Biochemist: The target is glutamate 5-kinase from Pseudomonadota, possibly a single domain of it.

Target sequence: MSLRDELQADIAEAFNDEDGLADAVTVFSCTREVVTGGYDPETGTTPQTTIGYQGRGVFGGFRSFEIDGARILATDTKLTAMQNEIWRVENGEVTNTPDAPQVDDIINGLTVMDVKQDPARVAWTCQLRRT

Starting binder: SSERKEFRKKLKIVFKKAAEIFLEAEEKGIDNIEEFEKKIEDIFDELGFDDDDVFDLLSIFKFLFNFYFNVVKDDEKLREKFLNFFEKKAEELN

In silico complex, binder last:
């Protein structure tokens, strides 16, 4: 086990500790629309299904030097999502199937505009927008 | 072993120094992440960690710096708990 892995575990433990950093993280819910078949000319629709996943993370804003009014807006939300805590949800139950945020996912009613990963692979940084 | 004990001593110093760096950032209102990355990297070099350990430590501390500046610094309760994390880790490495 590498030093990085050991320190990641220590950080994860701190985020689970109510006397530690647990107050900084909240549970979030996600949906993703997946096309399941081809266009149906009789209904004018394309079949889709919704998959869900759940995670924990920290919601905040972008800093003033990050905001450019074009790609990143002052009203966008930054989500720092704990990478190893994102699991598929099936029939209302959290499973052991991992997932990760993707562009166009819906997290807590907001659209994922961009996803980046920190060098330590501790978290996903998501740019979220109300659309 | 003697090597493992020396490694733990180095890590203890890292966590103590990190707490000092975050306290300094608070006092000065500094939000330049690169400045704090340089300070902690200098400590890793001074302590003589090998390159793989330096890479791992820097990766973790880049996350911690971003977490501090984006989440912790404006929440006094979280700030205390964040600094206590470093003190607890330093004590565990005795």
């Amino acid at each position: 086990m590498s030093l990085r892995d050991e320190l990641q575990a220590d950080i994860a433990e701190a985020f689970n500790d109510e006397d530690g950093l647990a107050d900084a993280v909240t549970v979030f819910s996600c949906t993703r629309e997946v096309v399941t078949g081809g266009y149906d000319p009789e209904t004018g629709t394309t079949p889709q299904t919704t998959i869900g996943y759940q995670g924990r993370g920290v919601f905040g804003g972008f800093r003033s030097f990050e905001i450019d009014g074009a790609r990143i807006l002052a009203t966008d939300t930054k989500l720092t999502a704990m990478q190893n805590e994102i699991w598929r949800v099936e029939n209302g139950e959290v499973t052991n199937t991992p997932d990760a945020p993707q562009v166009d996912d819906i997290i807590n009613g907001l659209t994922v505009m961009d996803v980046k990963q920190d060098p330590a692979r501790v978290a996903w940084t998501c740019q979220l927008r109300r659309t | 072993s003697s090597e493992r004990k020396e490694f733990r001593k180095k890590l203890k110093i890292v966590f103590k120094k990190a707490a000092e760096i975050f306290l300094e950032a608070e006092e000065k209102g500094i939000d330049n992440i690169e400045e704090f990355e340089k300070k902690i990297e200098d400590i890793f070099d001074e302590l003589g960690f090998d390159d793989d350990d330096v890479f791992d430590l820097l990766s973790i501390f880049k996350f911690l710096f971003n977490f501090y500046f984006n989440v912790v610094k404006d929440d006094e309760k979280l700030r205390e708990k964040f600094l206590n994390f470093f003190e607890k880790k330093a004590e565990e490495l005795n």

Structural biologist: All the structures and binding outcomes here come from computer prediction, and none from a laboratory measurement.

Biochemist: The first step is Lys88Ile, in the binder's helix 4. What happens?

Structural biologist: The calculation strongly disfavors it, so we keep the starting design. Lys88 forms a salt bridge with the target's Asp17, which isoleucine cannot do. That loss may matter, but the model cannot place this variant reliably, so its contacts are unknown.

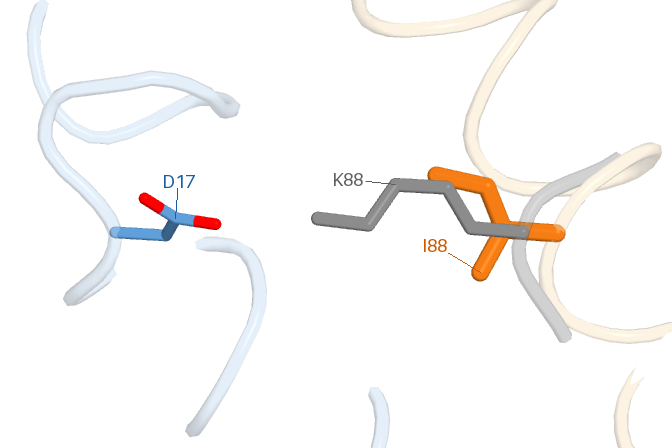
Lys88Ile near the target's Asp17, with the old side chain gray, the new one orange and target residues blue. The close-ups each come from a single predicted structure, whose polar contacts are dashed; the discussion ignores those that don't recur across predictions.

Biochemist: What about Phe7Leu + Asp56Leu + Val71Lys?

Structural biologist: That is much more likely to bind, by the model, and becomes the working design. In helix 1, leucine keeps phenylalanine's contact with the target's Leu3. In helix 3, Leu56 gives up aspartate's hydrogen bond to the backbone of the target's Arg4, but lies against the target's Leu3, Arg4 and now Leu7. Lys71 adds the target's Ala24 to an existing contact with Val58, and the binder's Ser59 gains a hydrogen bond to the target's Asp118.

Biochemist: Which change is responsible?

Structural biologist: This step cannot separate them, though leucine plausibly suits that greasy patch better than a carboxylate does.

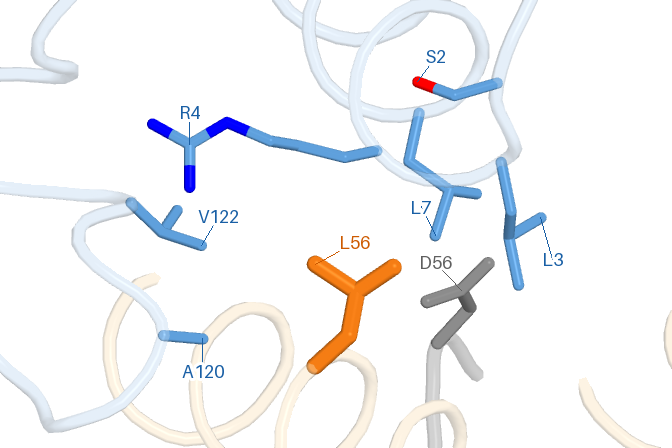
Asp56Leu with the target's Leu3, Arg4, Leu7, Ala120 and Val122.

Biochemist: And Leu11Trp, in helix 1?

Structural biologist: It is heavily disfavored by the calculation and is dropped. The side chain trades contact with the target's Leu3 for its Leu7. The indole may be too bulky here, though that exchange alone hardly explains so large a setback.

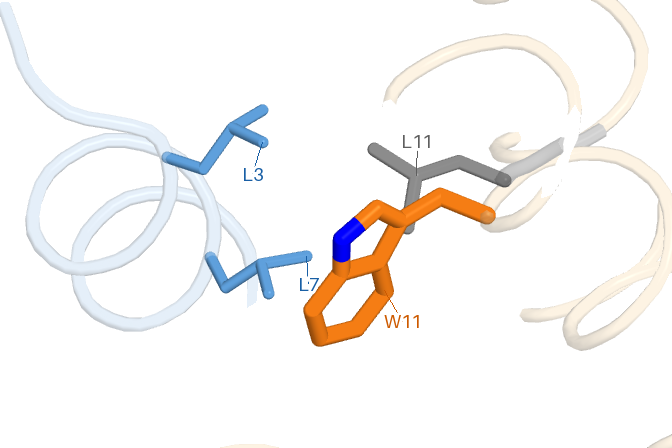
Leu11Trp beside the target's Leu3 and Leu7.

Biochemist: How does Phe67Tyr fare, in helix 3?

Structural biologist: By the model it is far less likely to bind, so phenylalanine stays. Both rings nestle among the target's Phe15, Leu21, Ala24 and Val58, and tyrosine even adds a hydrogen bond to the Leu21 backbone. However, binder residues 7, 56 and 85 each lose a contact. I infer that fitting a hydroxyl into this nonpolar pocket costs more than the bond repays.

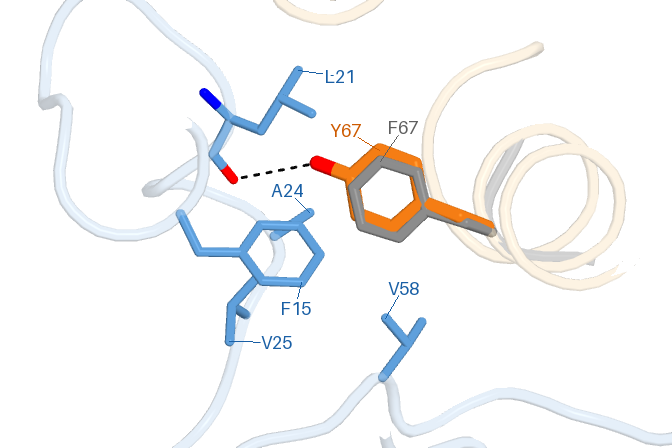
Phe67Tyr among the target's Phe15, Leu21, Ala24, Val25 and Val58.

Biochemist: What does Asp31Glu do?

Structural biologist: The prediction is about the same, and we keep aspartate. This loop residue only grazes the target's Arg63. The longer glutamate also brushes the target's Phe65, but forms no steady salt bridge, which may be why the extra reach gains nothing.

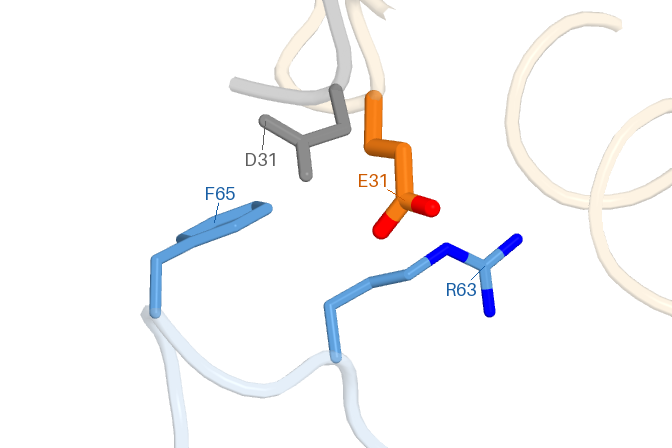
Asp31Glu near the target's Arg63 and Phe65.

Biochemist: Then Lys73Trp, in another loop?

Structural biologist: The calculation is indifferent, so the working design stands. Neither side chain has a lasting contact with the target, and gains elsewhere come with losses. A large hydrophobic group presumably offers little without a surface to cover.

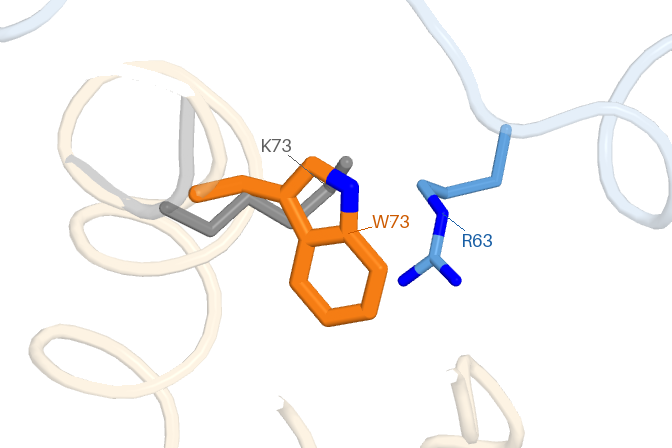
Lys73Trp with the target's Arg63.

Biochemist: What comes of Leu64Val + Asn70Lys + Lys73Tyr?

Structural biologist: The set is strongly disfavored by the calculation, and we discard it. Beforehand, in helix 3, Leu64 skims the target's Ile11 and Asn70 rests on its Gly60, while Lys73 has no steady partner. Afterward there is no trustworthy arrangement to inspect. Valine is a poorer helix former, and Lys70 could be repelled by the target's Arg63 or Lys78, but both are guesses.

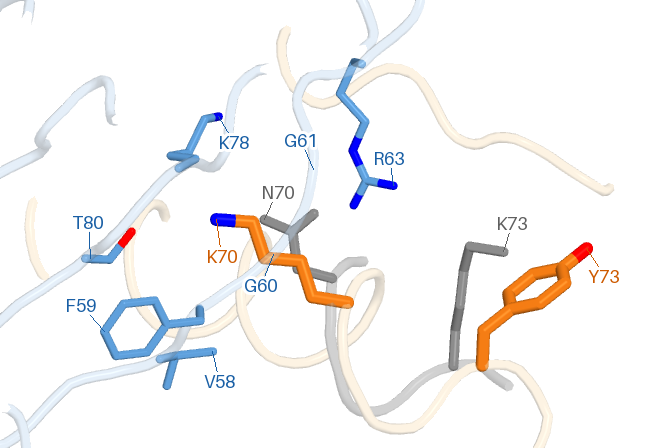
Asn70Lys and Lys73Tyr with target residues including Val58, Gly60, Arg63 and Lys78.

Biochemist: And Asn66Gln + Asp75Asn + Lys89Val?

Structural biologist: It is about as likely to bind, by the model, and is not adopted. In helix 3, Gln66 loses asparagine's hydrogen bond to the target's Thr80 and only grazes Val58. Loop position 75 stays out of contact. In helix 4, Val89 still touches the target's Asp10, without lysine's salt bridge. Those polar links seem dispensable, although the binder's Lys88 regains its bridge to the target's Asp17 and may compensate.

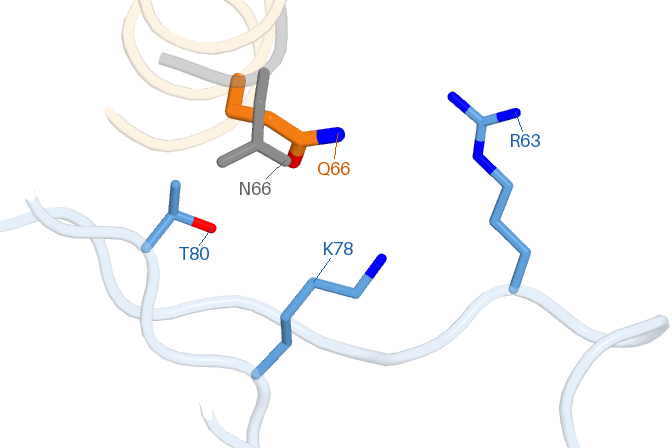
Asn66Gln near the target's Arg63, Lys78 and Thr80.

Biochemist: What happens with Leu56Gly?

Structural biologist: The calculation disfavors it, so leucine remains. Leucine covers the target's Leu3, Arg4 and Leu7, whereas glycine makes only glancing contact with its Arg4, Ala120 and Val122. The binder's Ile60 also leaves the target's Ile11 for other partners. This suggests a side chain is useful at 56, though glycine may also loosen helix 3.

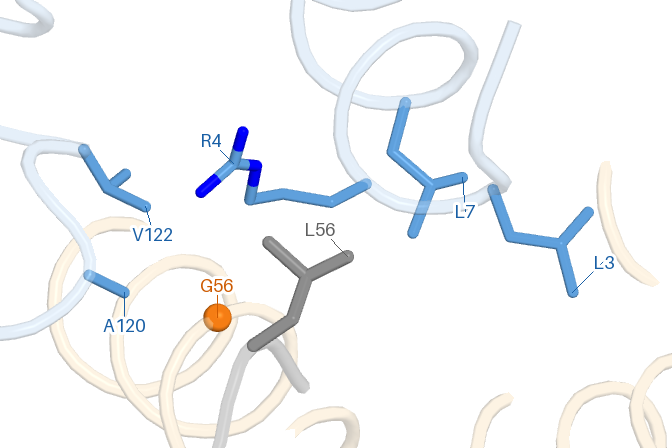
Leu56Gly with the target's Leu3, Arg4, Leu7, Ala120 and Val122.

Biochemist: How about Phe67Met?

Structural biologist: That is favored by the calculation, and it joins the working design. Methionine keeps the contacts with the target's Phe15, Ala24 and Val58 but lets go of Leu21. The binder's Phe63 now reaches the target's Val58, Glu34 its Phe65, and Leu78 its Asp23, while some other contacts fade. A flexible nonpolar chain may fit this pocket more easily than either rigid ring, letting its neighbors settle.

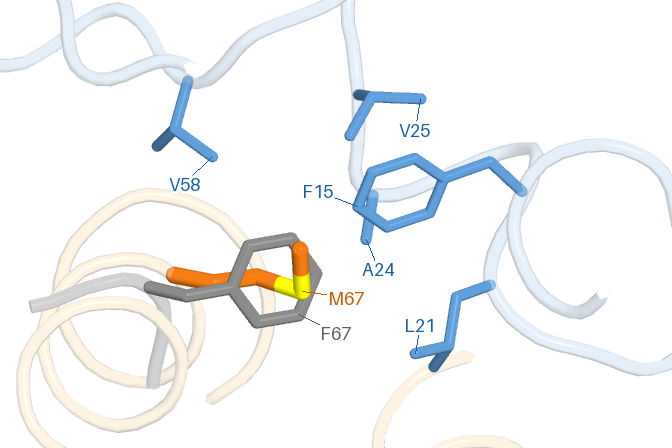
Phe67Met among the target's Phe15, Leu21, Ala24, Val25 and Val58.

Biochemist: What of Leu56Ile + Ser59Val + Phe63Asn, all in helix 3?

Structural biologist: The model finds it much less likely to bind, and we set it aside. In the working design, Leu56 meets the target's Leu3 and Arg4, Ser59 hydrogen-bonds to its Asp118, and Phe63 lies against its Phe15, Val58, Thr80, Ala81 and Met82. The variant yields no dependable complex. Valine cannot make serine's side-chain hydrogen bond, and asparagine is small and polar for that mostly nonpolar site, so either could contribute.

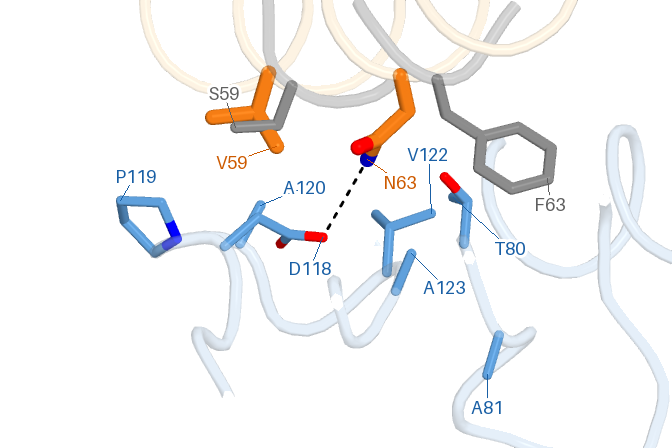
Phe63Asn and Ser59Val with target residues including Thr80, Ala81, Asp118 and Val122.

Biochemist: And Leu56Ile + Phe63Leu + Lys81Asn?

Structural biologist: That comes out level in the calculation, so nothing is carried forward. Ile56 keeps the target's Leu3 and Arg4 and adds Ala120 and Val122. Leu63 retains phenylalanine's partners except the target's Phe15. In helix 4, Asn81 loses lysine's salt bridge to the target's Asp23, and hydrogen-bonds to the backbone of Asp19 and Gly20 instead of Glu18. With Ile56 tolerated here, suspicion for the previous step shifts toward Val59 or Asn63.

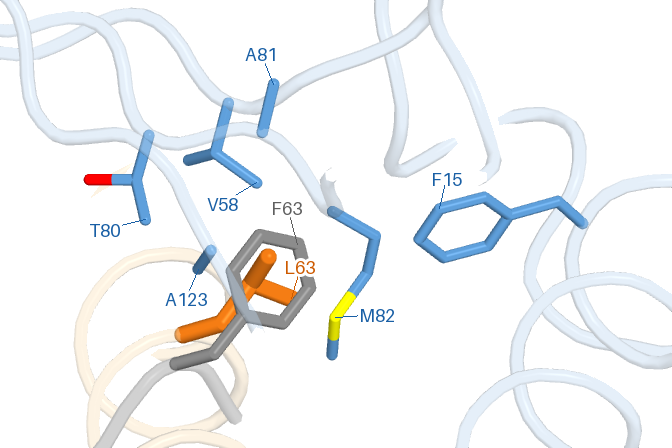
Phe63Leu with the target's Phe15, Val58, Thr80, Ala81 and Met82.

Biochemist: What does Asp75Asn do by itself?

Structural biologist: The prediction hardly moves, and aspartate stays. Neither residue engages the target from this loop, so the charge appears unimportant.

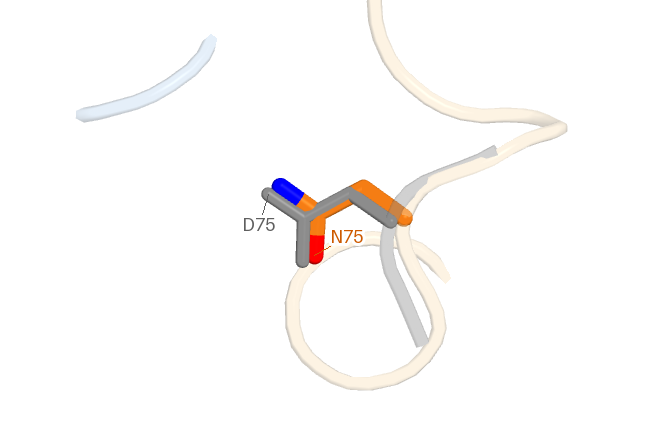
Asp75Asn, with no target residue close enough to be drawn.

Biochemist: Then Leu11Val + Glu37Lys + Asn70Glu?

Structural biologist: It is neither favored nor disfavored, leaving the working design as it is. Val11 sits against the target's Leu3, which leucine only brushes. Position 37, in helix 2, touches nothing steadily with either charge. Glu70 keeps the contact with the target's Gly60 and adds Val58. These positions seem to allow some latitude.

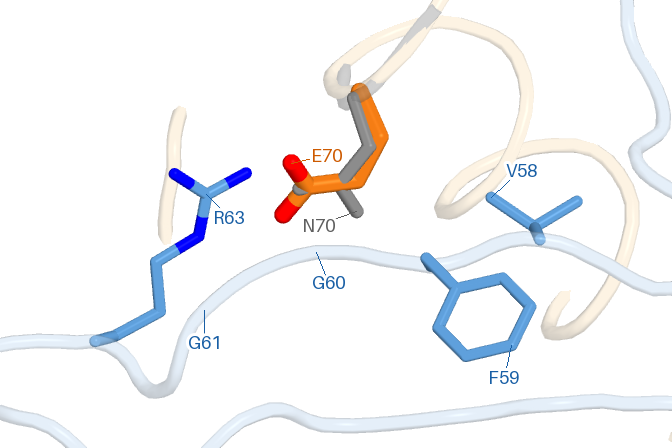
Asn70Glu near the target's Val58, Phe59, Gly60, Gly61 and Arg63.

Biochemist: How does Leu11Met + Phe63Tyr + Leu78Ala compare?

Structural biologist: By the model it is no more or less likely to bind, so we pass over it. Met11 firms up the contact with the target's Leu3, and Tyr63 keeps all of phenylalanine's partners. In helix 4, Ala78 falls short of the target's Asp23 and Ala24, which leucine reaches. Position 63 apparently accommodates a hydroxyl better than 67 does, though the effects here could offset each other.

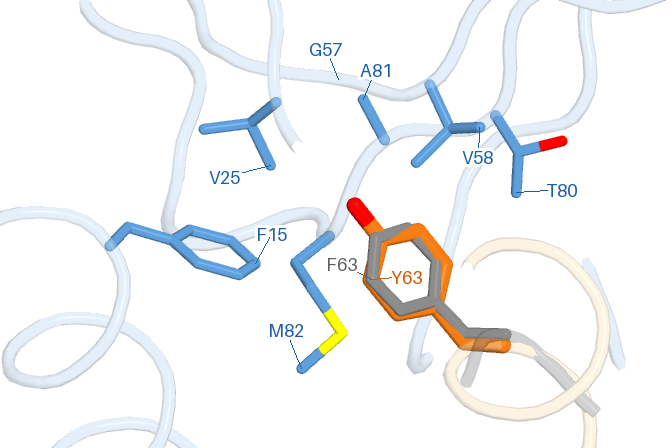
Phe63Tyr with target residues including Phe15, Val58, Thr80, Ala81 and Met82.

Biochemist: What about Glu34Asp + Asp53Ser + Asn66Pro?

Structural biologist: The calculation disfavors it by a wide margin, and it is dropped. In helix 2, the shorter Asp34 loses glutamate's salt bridge with the target's Arg63 and its contact with Phe65. Position 53, in helix 3, grazes the target's Leu3 either way. Pro66 loses the hydrogen bond to the target's Thr80, but so does the tolerated Gln66. I suspect proline distorts helix 3, or the lost salt bridge matters, and this step cannot distinguish them.

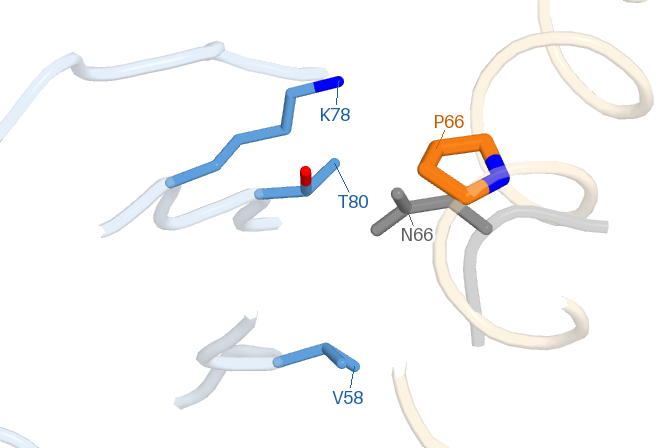
Asn66Pro near the target's Val58, Lys78 and Thr80.

Biochemist: And Phe55Tyr + Phe82Thr + Lys89Ile?

Structural biologist: Predicted binding is essentially unchanged, so we keep the working design. Either ring at 55, in helix 3, just skims the target's Ala120. In helix 4, the smaller Thr82 still reaches the target's Leu21. Ile89 touches the target's Asp10 without a salt bridge, but the binder's Arg8 now forms one there, perhaps standing in for lysine.

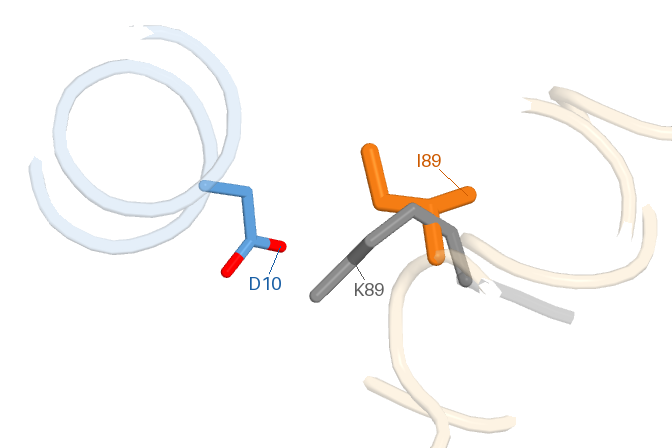
Lys89Ile beside the target's Asp10.

Biochemist: What happens with Arg4Leu + Leu57Phe + Phe85Gln?

Structural biologist: It is far less likely to bind, by the model, and is not kept. In helix 1, the binder's Leu4 loses arginine's salt bridge to the target's Glu6. In helix 3, Phe57 presses on the target's Leu3 and Leu7, where leucine only grazes Leu7. In helix 4, Gln85 keeps the target's Ala14 but loses the ring's contact with Leu21. The lost charge pair, crowding at 57 or a polar group at 85 could each contribute.

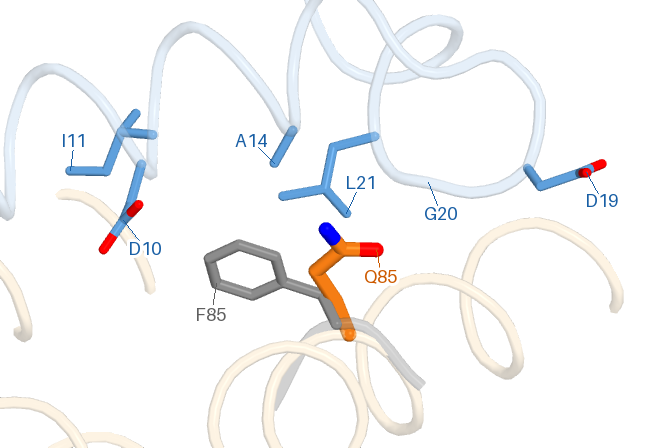
Phe85Gln with target residues including Asp10, Ile11, Ala14 and Leu21.

Biochemist: Which design comes out best overall?

Structural biologist: The one carrying Phe7Leu + Asp56Leu + Val71Lys + Phe67Met. The calculation strongly favors it over the start and models its interface with confidence.

Its sequence: SSERKELRKKLKIVFKKAAEIFLEAEEKGIDNIEEFEKKIEDIFDELGFDDDDVFLLLSIFKFLFNMYFNKVKDDEKLREKFLNFFEKKAEELN

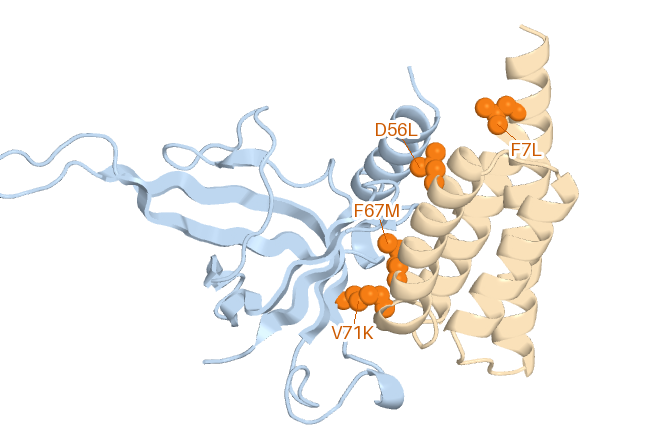
The whole final complex, with the target pale blue, the binder pale orange and side chains that differ from the start as orange spheres.

Biochemist: So what does this target want from a binder?

Structural biologist: The predictions favor a largely nonpolar face on helix 3. That means leucine or isoleucine at 56 against the target's Leu3 and Arg4, Ile60 against its Leu7 and Ile11, and a sizeable hydrophobic residue at 63 beside its Val58 and Met82. At 67, facing the target's Phe15, Ala24 and Val58, methionine is preferred to phenylalanine. From helix 4, Phe82 and Phe85 cover the target's Leu21, though 82 tolerates threonine in combination.

Around that face, the favored design pairs the binder's Arg4 with the target's Glu6, Glu34 with its Arg63, and Ser59 with its Asp118, though none is tested alone. The polar links from binder positions 66, 81 and 89 look replaceable, and the changes at loop positions 31, 73 and 75 bring no gain.

The predictions argue against tryptophan at 11, glycine at 56, tyrosine at 67 and, at least in the starting design, isoleucine at 88. With less certainty, since these occur only in combinations, they also discourage proline within helix 3 and polar amides in place of the rings at 63 and 85.